# Reworking a minibinder against UPF0311 protein SLG_12850

The target was the UPF0311 protein SLG_12850, or possibly one domain of it. The site spanned several of its strands, the neighbouring loops and a helix, mixing nonpolar patches and exposed backbone with charged side chains.

Target sequence: MIPAGAVIPGLEFVYEAEGDLDPPIPIGETVDGTRRIIPIRAGGRVEGPLIRGRLVGGASDWQLTRGDGVTVADAIYALHTDDDVVIQIRNRGLRHGPPEVMARLGAGEDVDPADYYFRTVPEFIAPIGKYDWMNRSIFLCSGARYKAGIKLWVWRVT

Starting minibinder, 93 residues: SNSPSENSLVYDDEGNLSAIFINGEKLKEENFPVPEEEREEAIERLKELAEKIKDKSPSEAKKLANKYLKEVGLDLEVYEAFRESGVWYFNAR

Here is the predicted structure of the unmutated complex.
């Protein structure tokens, strides 16, 4: 049961992002797991009711797969809005799932993203102005890995 | 995010070879790039790798995968091995 008087957070959809990735650049086995760099191509579309744009190039996910099999994403990139504003994004989170589901994903099958865990917490740094509301909220993100790329869904915590 | 490399081997948590990718294409047995008469044995050899890597570190598993690839006649070098959610991935060039 939810305790009486608890403030129950809600979610408001912010945007969907699509992205293409370049082949991984391996760092290799480190003391805390296997590390790789996943370059993120420029031009991926970001589309939402209050914000639209494209991903900026030169970005990467500095990824760690831990000894327990959980993958930790740590991507630093940017969104260039259609009205010419640049917003920095640092998106960190976790990916894992049932082994049989992850094996299908690894084998190139289309897997329903609801069948595995891909959840992140993006932080936005927007300049003063139209998008300053992004500086004053906490956001959550769910993601999907597809053959053609990735999709991310960003929600504002209300 | 995680994506398959141009060449990779994927093993599930039950020890099955779930996929082989060469030049970005998921292979079928008939297209395995060794002489036709050797294909069934080569694939069976790669399936045996699953038991050998069960309790290995990524570095040890990488060495074993390279040994097995050489034994079956594939001109590939594994440059990355890791295990995510029980699934082994071997990326090669």
């Amino acid at each position: 049961m939810i305790p009486a008087g608890a403030v129950i957070p809600g979610l408001e959809f912010v945007y969907e992002a699509e992205g293409d990735l370049d082949p991984p650049i391996p760092i290799g086995e480190t003391v805390d797991g296997t590390r790789r760099i996943i370059p993120i191509r420029a031009g991926g579309r970001v589309e939402g009711p209050l914000i639209r744009g494209r991903l900026v190039g030169g970005a990467s996910d500095w990824q760690l797969t831990r000894g327990d099999g959980v993958t930790v994403a740590d991507a630093i990139y940017a969104l260039h809005t259609d009205d010419d504003v640049v917003i920095q994004i640092r998106n960190r989170g976790l990916r894992h799932g049932p082994p049989e589901v992850m094996a299908r994903l690894g084998a190139g099958e289309d897997v329903d993203p609801a069948d595995y865990y891909f959840r992140t917490v993006p932080e936005f740094i927007a300049p003063i102005g139209k998008y300053d509301w992004m500086n004053r909220s906490i956001f959550l993100c769910s993601g999907a890995r597809y053959k053609a790329g990735i999709k991310l869904w960003v929600w504002r915590v209300t | 995010s995680n994506s398959p490399s141009e060449n990779s081997l994927v093993y599930d948590d039950e020890g099955n070879l779930s996929a082989i990718f060469i030049n970005g294409e998921k292979l079928k047995e008939e297209n395995f790039p060794v002489p036709e008469e050797e294909r069934e044995e080569a694939i069976e050899r790669l399936k045996e790798l699953a038991e050998k890597i069960k309790d290995k570190s990524p570095s040890e598993a990488k060495k074993l995968a390279n040994k097995y690839l050489k034994e079956v006649g594939l001109d590939l070098e594994v440059y990355e091995a890791f295990r995510e959610s029980g699934v082994w991935y071997f990326n090669a060039r």

All structures and binding changes described here were computed, and none was confirmed by measurement.

In the starting model, the binder's third strand lay across target P26, T34 and R36, while its other strands faced the target helix around M102 to A107. Each step was compared with the parent sequence, meaning the best design up to that point. Substitutions always refer to the binder.

## The N-terminal loop and third strand

Step 1 was P4I+E80D. Binder P4, in the N-terminal loop, had no steady contact, while E80 on the third strand rested against target P26 and formed a salt bridge with R36. Following the substitutions, the complex showed improved predicted binding, and both were carried forward.

I4 now touched target G106, and the shorter D80 kept the salt bridge. Binder P58 also gained contact with target T34, and binder E84 with target M102. The added packing may have helped, but neither substitution was tested alone.

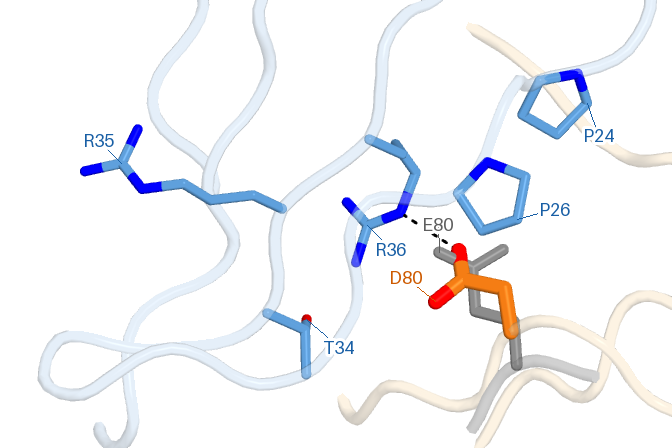
E80D beside target P26, T34 and R36, with the old side chain gray, the new one orange and target residues blue. Dashes in these pictures mark polar contacts in a single prediction; the text goes by what most predictions agree on, which may be fewer bonds.

Step 2 was I4V+E84R. I4 had touched target G106, and E84, on the third strand, had hydrogen-bonded to target T71, packed against T71 and M102, and paired with R95 and R145. Incorporating the pair was predicted to reduce affinity sharply. No reliable pose emerged, so new contacts could not be read. An arginine facing two target arginines plausibly turned attraction into repulsion, though I4V may have contributed.

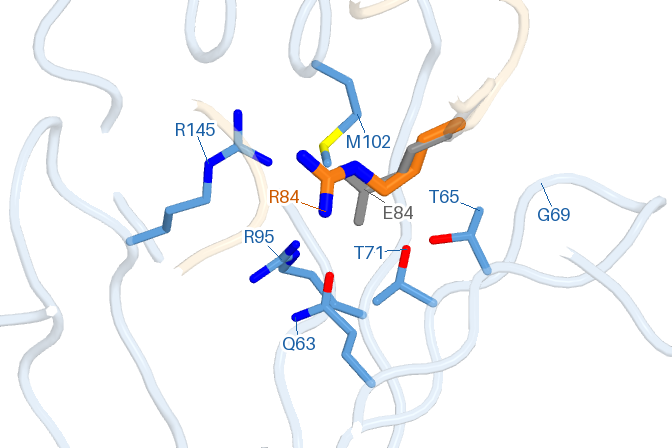
E84R overlaid on the earlier pose, near target T71, R95, M102 and R145.

## The hairpin joining the third and fourth strands

Step 3 was S1N+S85A. S1 had no steady contact in the parent sequence. S85, in the hairpin loop, shared a backbone hydrogen bond with target G69, bonded to the backbone of G97 and leaned on M102. With these swapped in, the design ended up a far weaker binder in the prediction, and its placement became uncertain. Alanine lacks the hydroxyl needed for the bond to target G97, which made S85A the likelier cause.

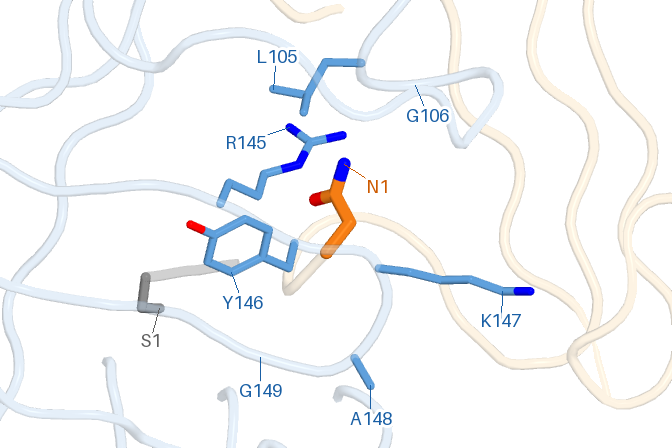
S1N overlaid on the earlier pose, near target G106, R145, K147 and A148.

Step 4 was P58H+E84L. P58, on the second helix, had sat against target E29 and T34, and E84 had engaged target T71, M102, R95 and R145. Modelled target engagement was greatly reduced relative to the parent sequence, with no trustworthy pose. Leucine is close to glutamate in size but can form neither its salt bridges nor its side-chain hydrogen bond. The bulkier histidine could also have disturbed the helix contact.

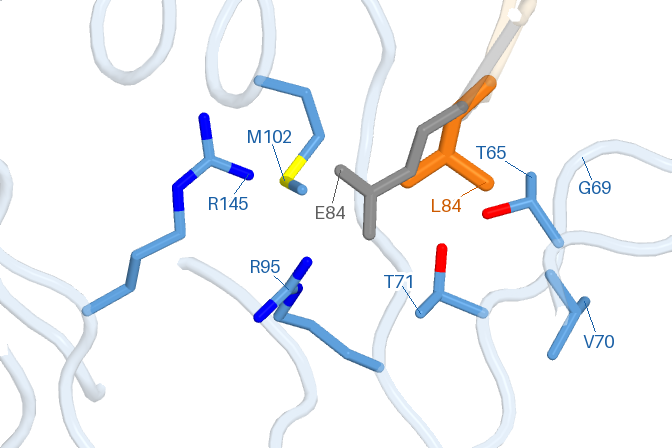
E84L overlaid on the earlier pose, among target T71, R95, M102 and R145.

Step 5 was S85V alone, replacing the serine that linked target G69, G97 and M102. Edited this way, the binder was expected to bind much less strongly, and it could not be placed with confidence. Here the loss belonged to position 85. Valine removes the hydroxyl and adds a branch next to the backbone, so it probably cost a hydrogen bond and may also have strained the turn.

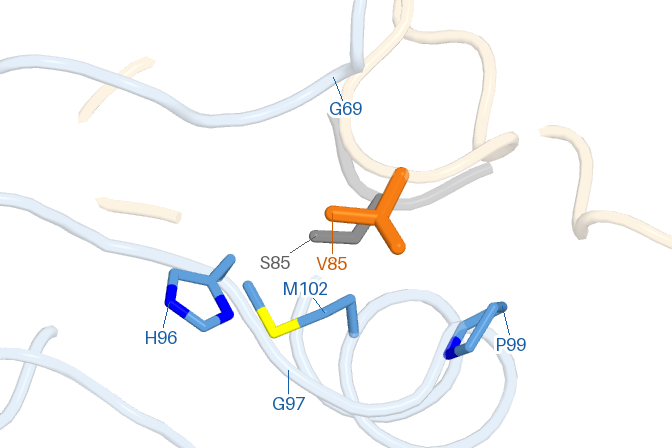
S85V beside target G69, G97 and M102.

Step 6 was V87L, on the fourth strand, where valine had packed against M102 and A103 of the target helix. Following this substitution, the complex showed impaired predicted binding and had no dependable pose. Both residues are hydrophobic, so shape was the likely issue: leucine reaches farther and favors a strand less than valine does.

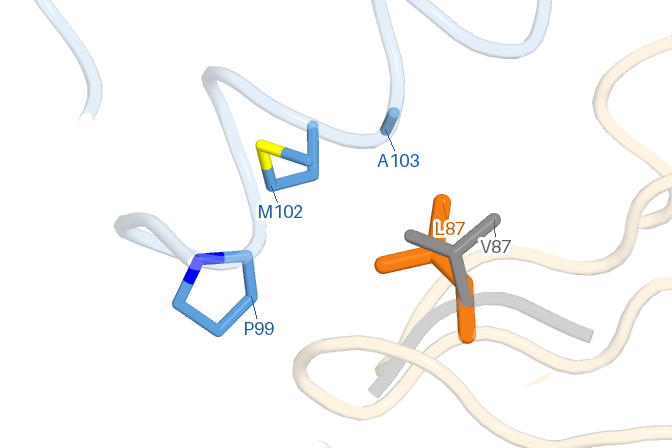
V87L facing target P99, M102 and A103.

## Around target K147 and the arginines

Step 7 was S1D+E25N. S1 had no lasting partner, and E25, also in a loop, only grazed target K147. Incorporating both left predicted affinity about the same, so the parent sequence stayed. D1 now brushed target K147, while N25 made no steady contact. One marginal acidic contact seemed to have replaced another.

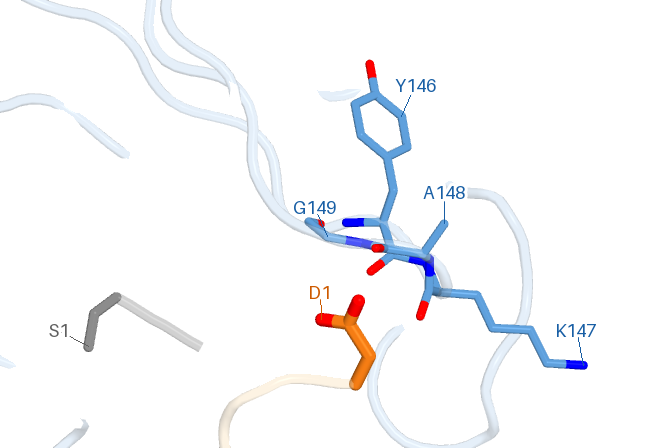
S1D near target Y146, K147 and A148, with the old binder overlaid on the new pose.

Step 8 was G24L+E84I. The backbone of loop residue G24 had hydrogen-bonded to target K147, and E84 had its contacts with target T71, M102, R95 and R145. With these swapped in, the design came out as a far weaker predicted binder, without a credible pose. Losing the carboxylate again offered an explanation, although replacing a loop glycine could have carried its own cost.

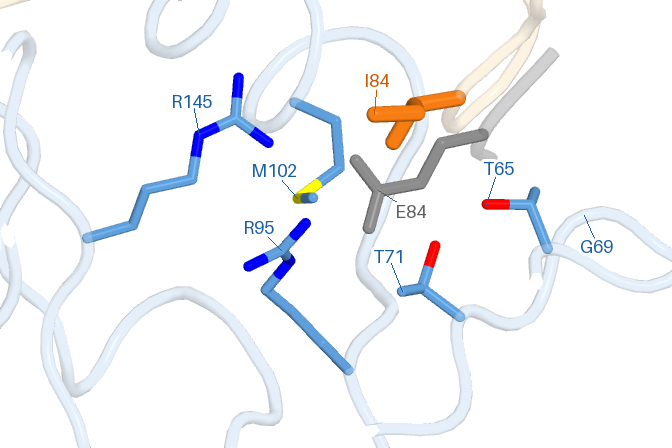
E84I overlaid on the earlier pose, near target T71, R95, M102 and R145.

Step 9 was S8E, at a first-strand position with no steady target contact. Computed target engagement improved, and this variant became the parent sequence. E8 formed a salt bridge with target K147, and binder I4 gained packing against target A148. The longer, acidic side chain apparently reached a charge that serine could not, and may have helped settle the adjoining N-terminal loop.

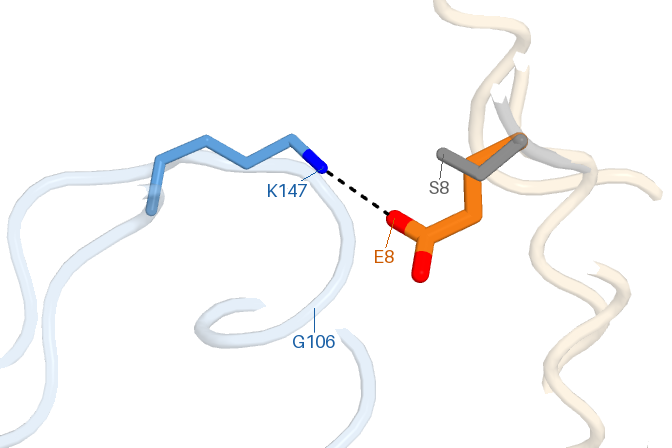
S8E beside target G106 and K147.

Step 10 was D80Q+E84S. In this parent sequence, D80 touched target P26 and paired with R36, while E84 still contacted target T71, M102, R95 and R145. Incorporating the two neutral residues was predicted to cut affinity severely, and the pose was unresolved. Both can hydrogen-bond, but neither supplies a negative charge, so the lost salt bridges were the probable cause. Their separate shares remained unknown.

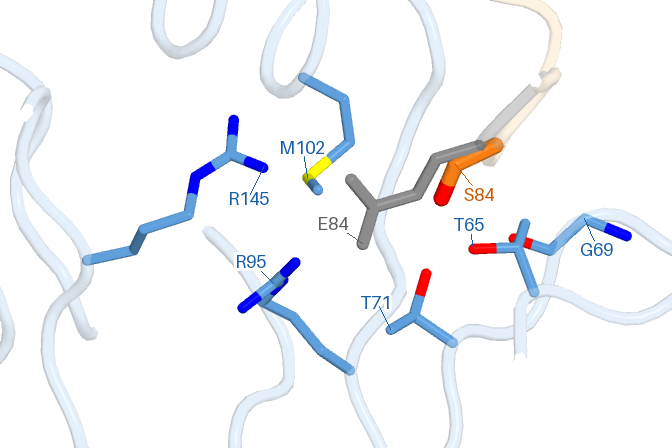
E84S overlaid on the earlier pose, among target T71, R95, M102 and R145.

## The binder's sheet and its adjoining loops

Step 11 was S5A+S18A. S5, in the N-terminal loop, had skimmed target P23, and S18, on the second strand, had lightly touched target A103 and A107. With both alanines in, the design ended up a stronger binder in the model and became the parent sequence.

A5 only grazed target P24, and A18 only grazed target A107, but binder I4 gained packing against target P24. Removing hydroxyls beside nonpolar surfaces may have lowered the cost of shedding water, or let the loop sit closer. The alanines' own contacts explained little, and neither could be credited separately.

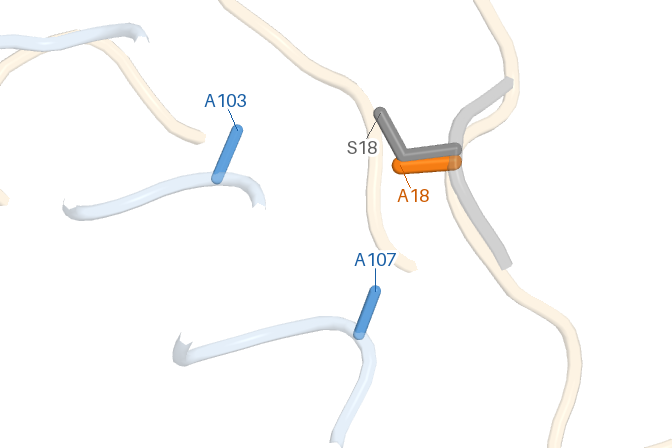
S18A beside target A103 and A107.

Step 12 was V10Q, replacing a first-strand valine that lay against target G106. So edited, the binder was expected to bind far less strongly. Q10 kept that contact and even added hydrogen bonds to the backbone of target G106 and A107. However, binder E84 lost its packing against target M102, and binder Y89 lost its packing against target G106. The longer side chain may have nudged the sheet away from the helix, costing more than the new bonds returned.

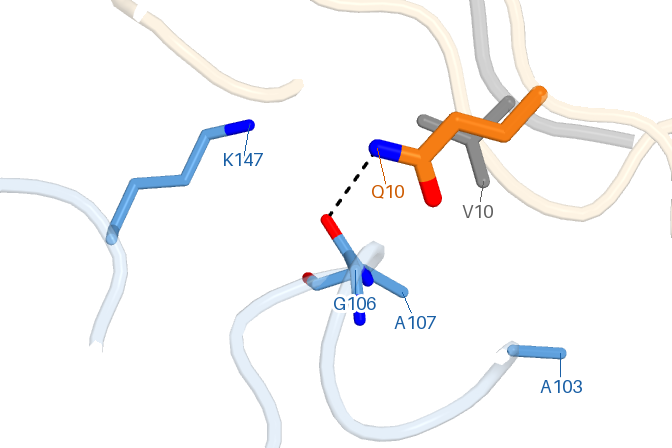
V10Q near target A103, G106, A107 and K147.

Step 13 was F82L, on the third strand, where the ring had covered target T34, R36 and T65. Following the substitution, the modelled complex showed impaired binding. L82 touched the same residues, while binder P58 lost contact with target T34 and binder I4 gained contact with target K147. A broad, flat ring probably fitted this surface better, particularly beside an arginine, although the contacts alone did not establish that.

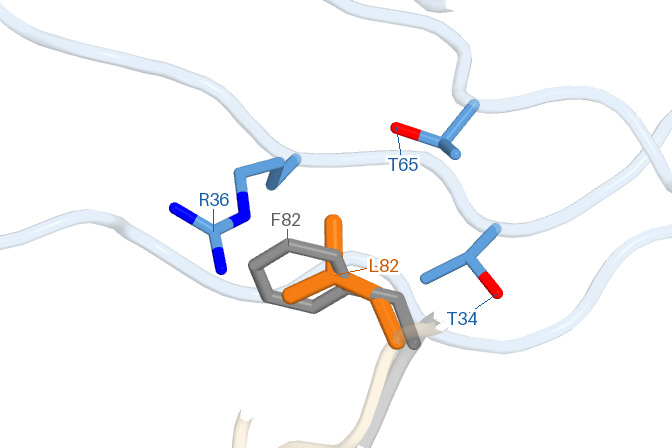
F82L against target T34, R36 and T65.

Step 14 was D12M+V87W. Loop residue D12 had scarcely reached target A103, while V87 sat against target M102 and A103. Predicted target engagement fell far below that of the parent sequence, and no reliable arrangement was found. Together with V87L, this suggested limited room at position 87, though an effect of D12M could not be excluded.

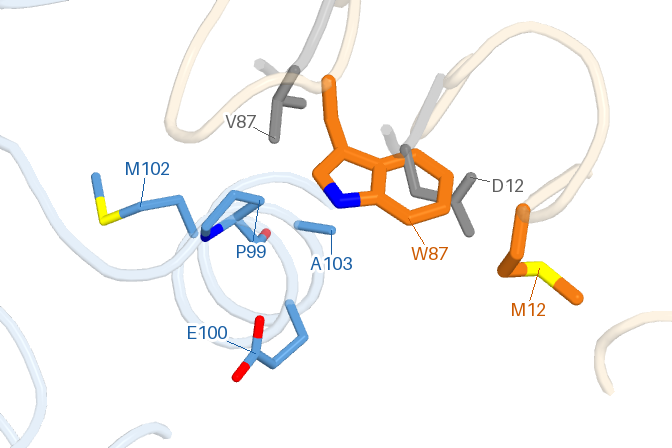
D12M+V87W overlaid on the earlier pose, near target P99, E100, M102 and A103.

## The loops at the rim

Step 15 was N2G, at a residue in only glancing contact with target K147 and A148. Incorporating glycine did not appreciably alter predicted affinity, and it was not kept. G2 brushed the same residues, suggesting that the asparagine side chain had contributed little.

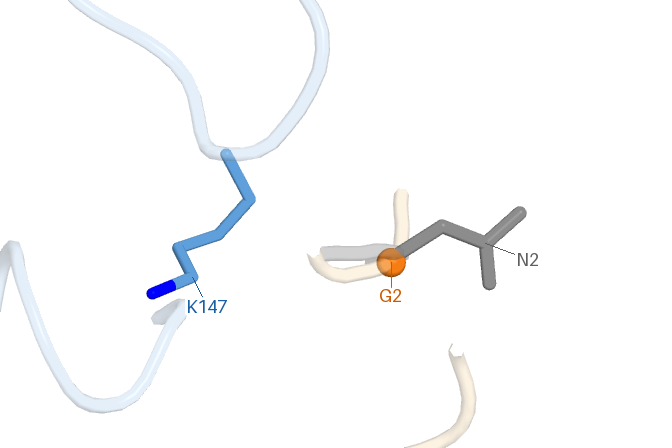
N2G beside target K147.

Step 16 was I4P+D13E. By now I4 packed against target L21, D22, P24 and A148 and shared a backbone hydrogen bond with K147, while D13 rested on target P99. With these swapped in, the design was predicted to bind much like the parent sequence, which was retained.

P4 lay against target L21, D22, P23, P24 and I38 but lacked the backbone bond. Binder S3 now bonded through its backbone to target K147, and binder N2 touched target R95 and made a backbone bond to R145. E13 kept its contact with target P99 but came near the like charge of E100. Gains and losses may have cancelled as the N-terminal loop rearranged.

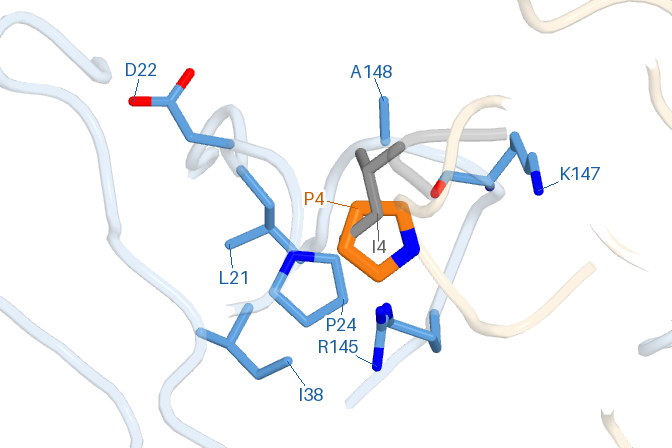
I4P among target L21, D22, P24, I38, K147 and A148.

## The whole interface

The best design came from step 11 and carried P4I+S5A+S8E+S18A+E80D. It was predicted to bind far better than the starting design, and its interface was modelled with confidence.

Final sequence: SNSIAENELVYDDEGNLAAIFINGEKLKEENFPVPEEEREEAIERLKELAEKIKDKSPSEAKKLANKYLKEVGLDLEVYDAFRESGVWYFNAR

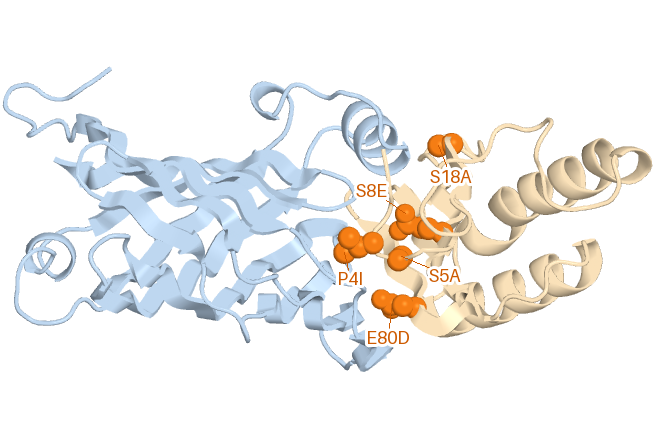
The final complex, with the target pale blue, the binder pale orange and side chains that differ from the start as orange spheres.

The predictions favored a binder built around the hairpin, with acids facing the target's basic residues: D80 opposite target R36, E84 opposite target R95 and T71, and, on the first strand, E8 opposite target K147. They also favored an aromatic ring at binder position 82 and a serine at 85 to bond with the target backbone. Against the target helix, they preferred compact valines at binder positions 10 and 87. Alanines at 5 and 18 helped as a pair, while the binder's N-terminal loop accepted several alternatives.

The changes to avoid, by these predictions, were larger side chains at binder positions 10 and 87, nonpolar replacements for S85, and leucine in place of F82. Every variant lacking E84 also fared far worse. Each carried a second substitution, but the repeated pattern favored keeping that glutamate.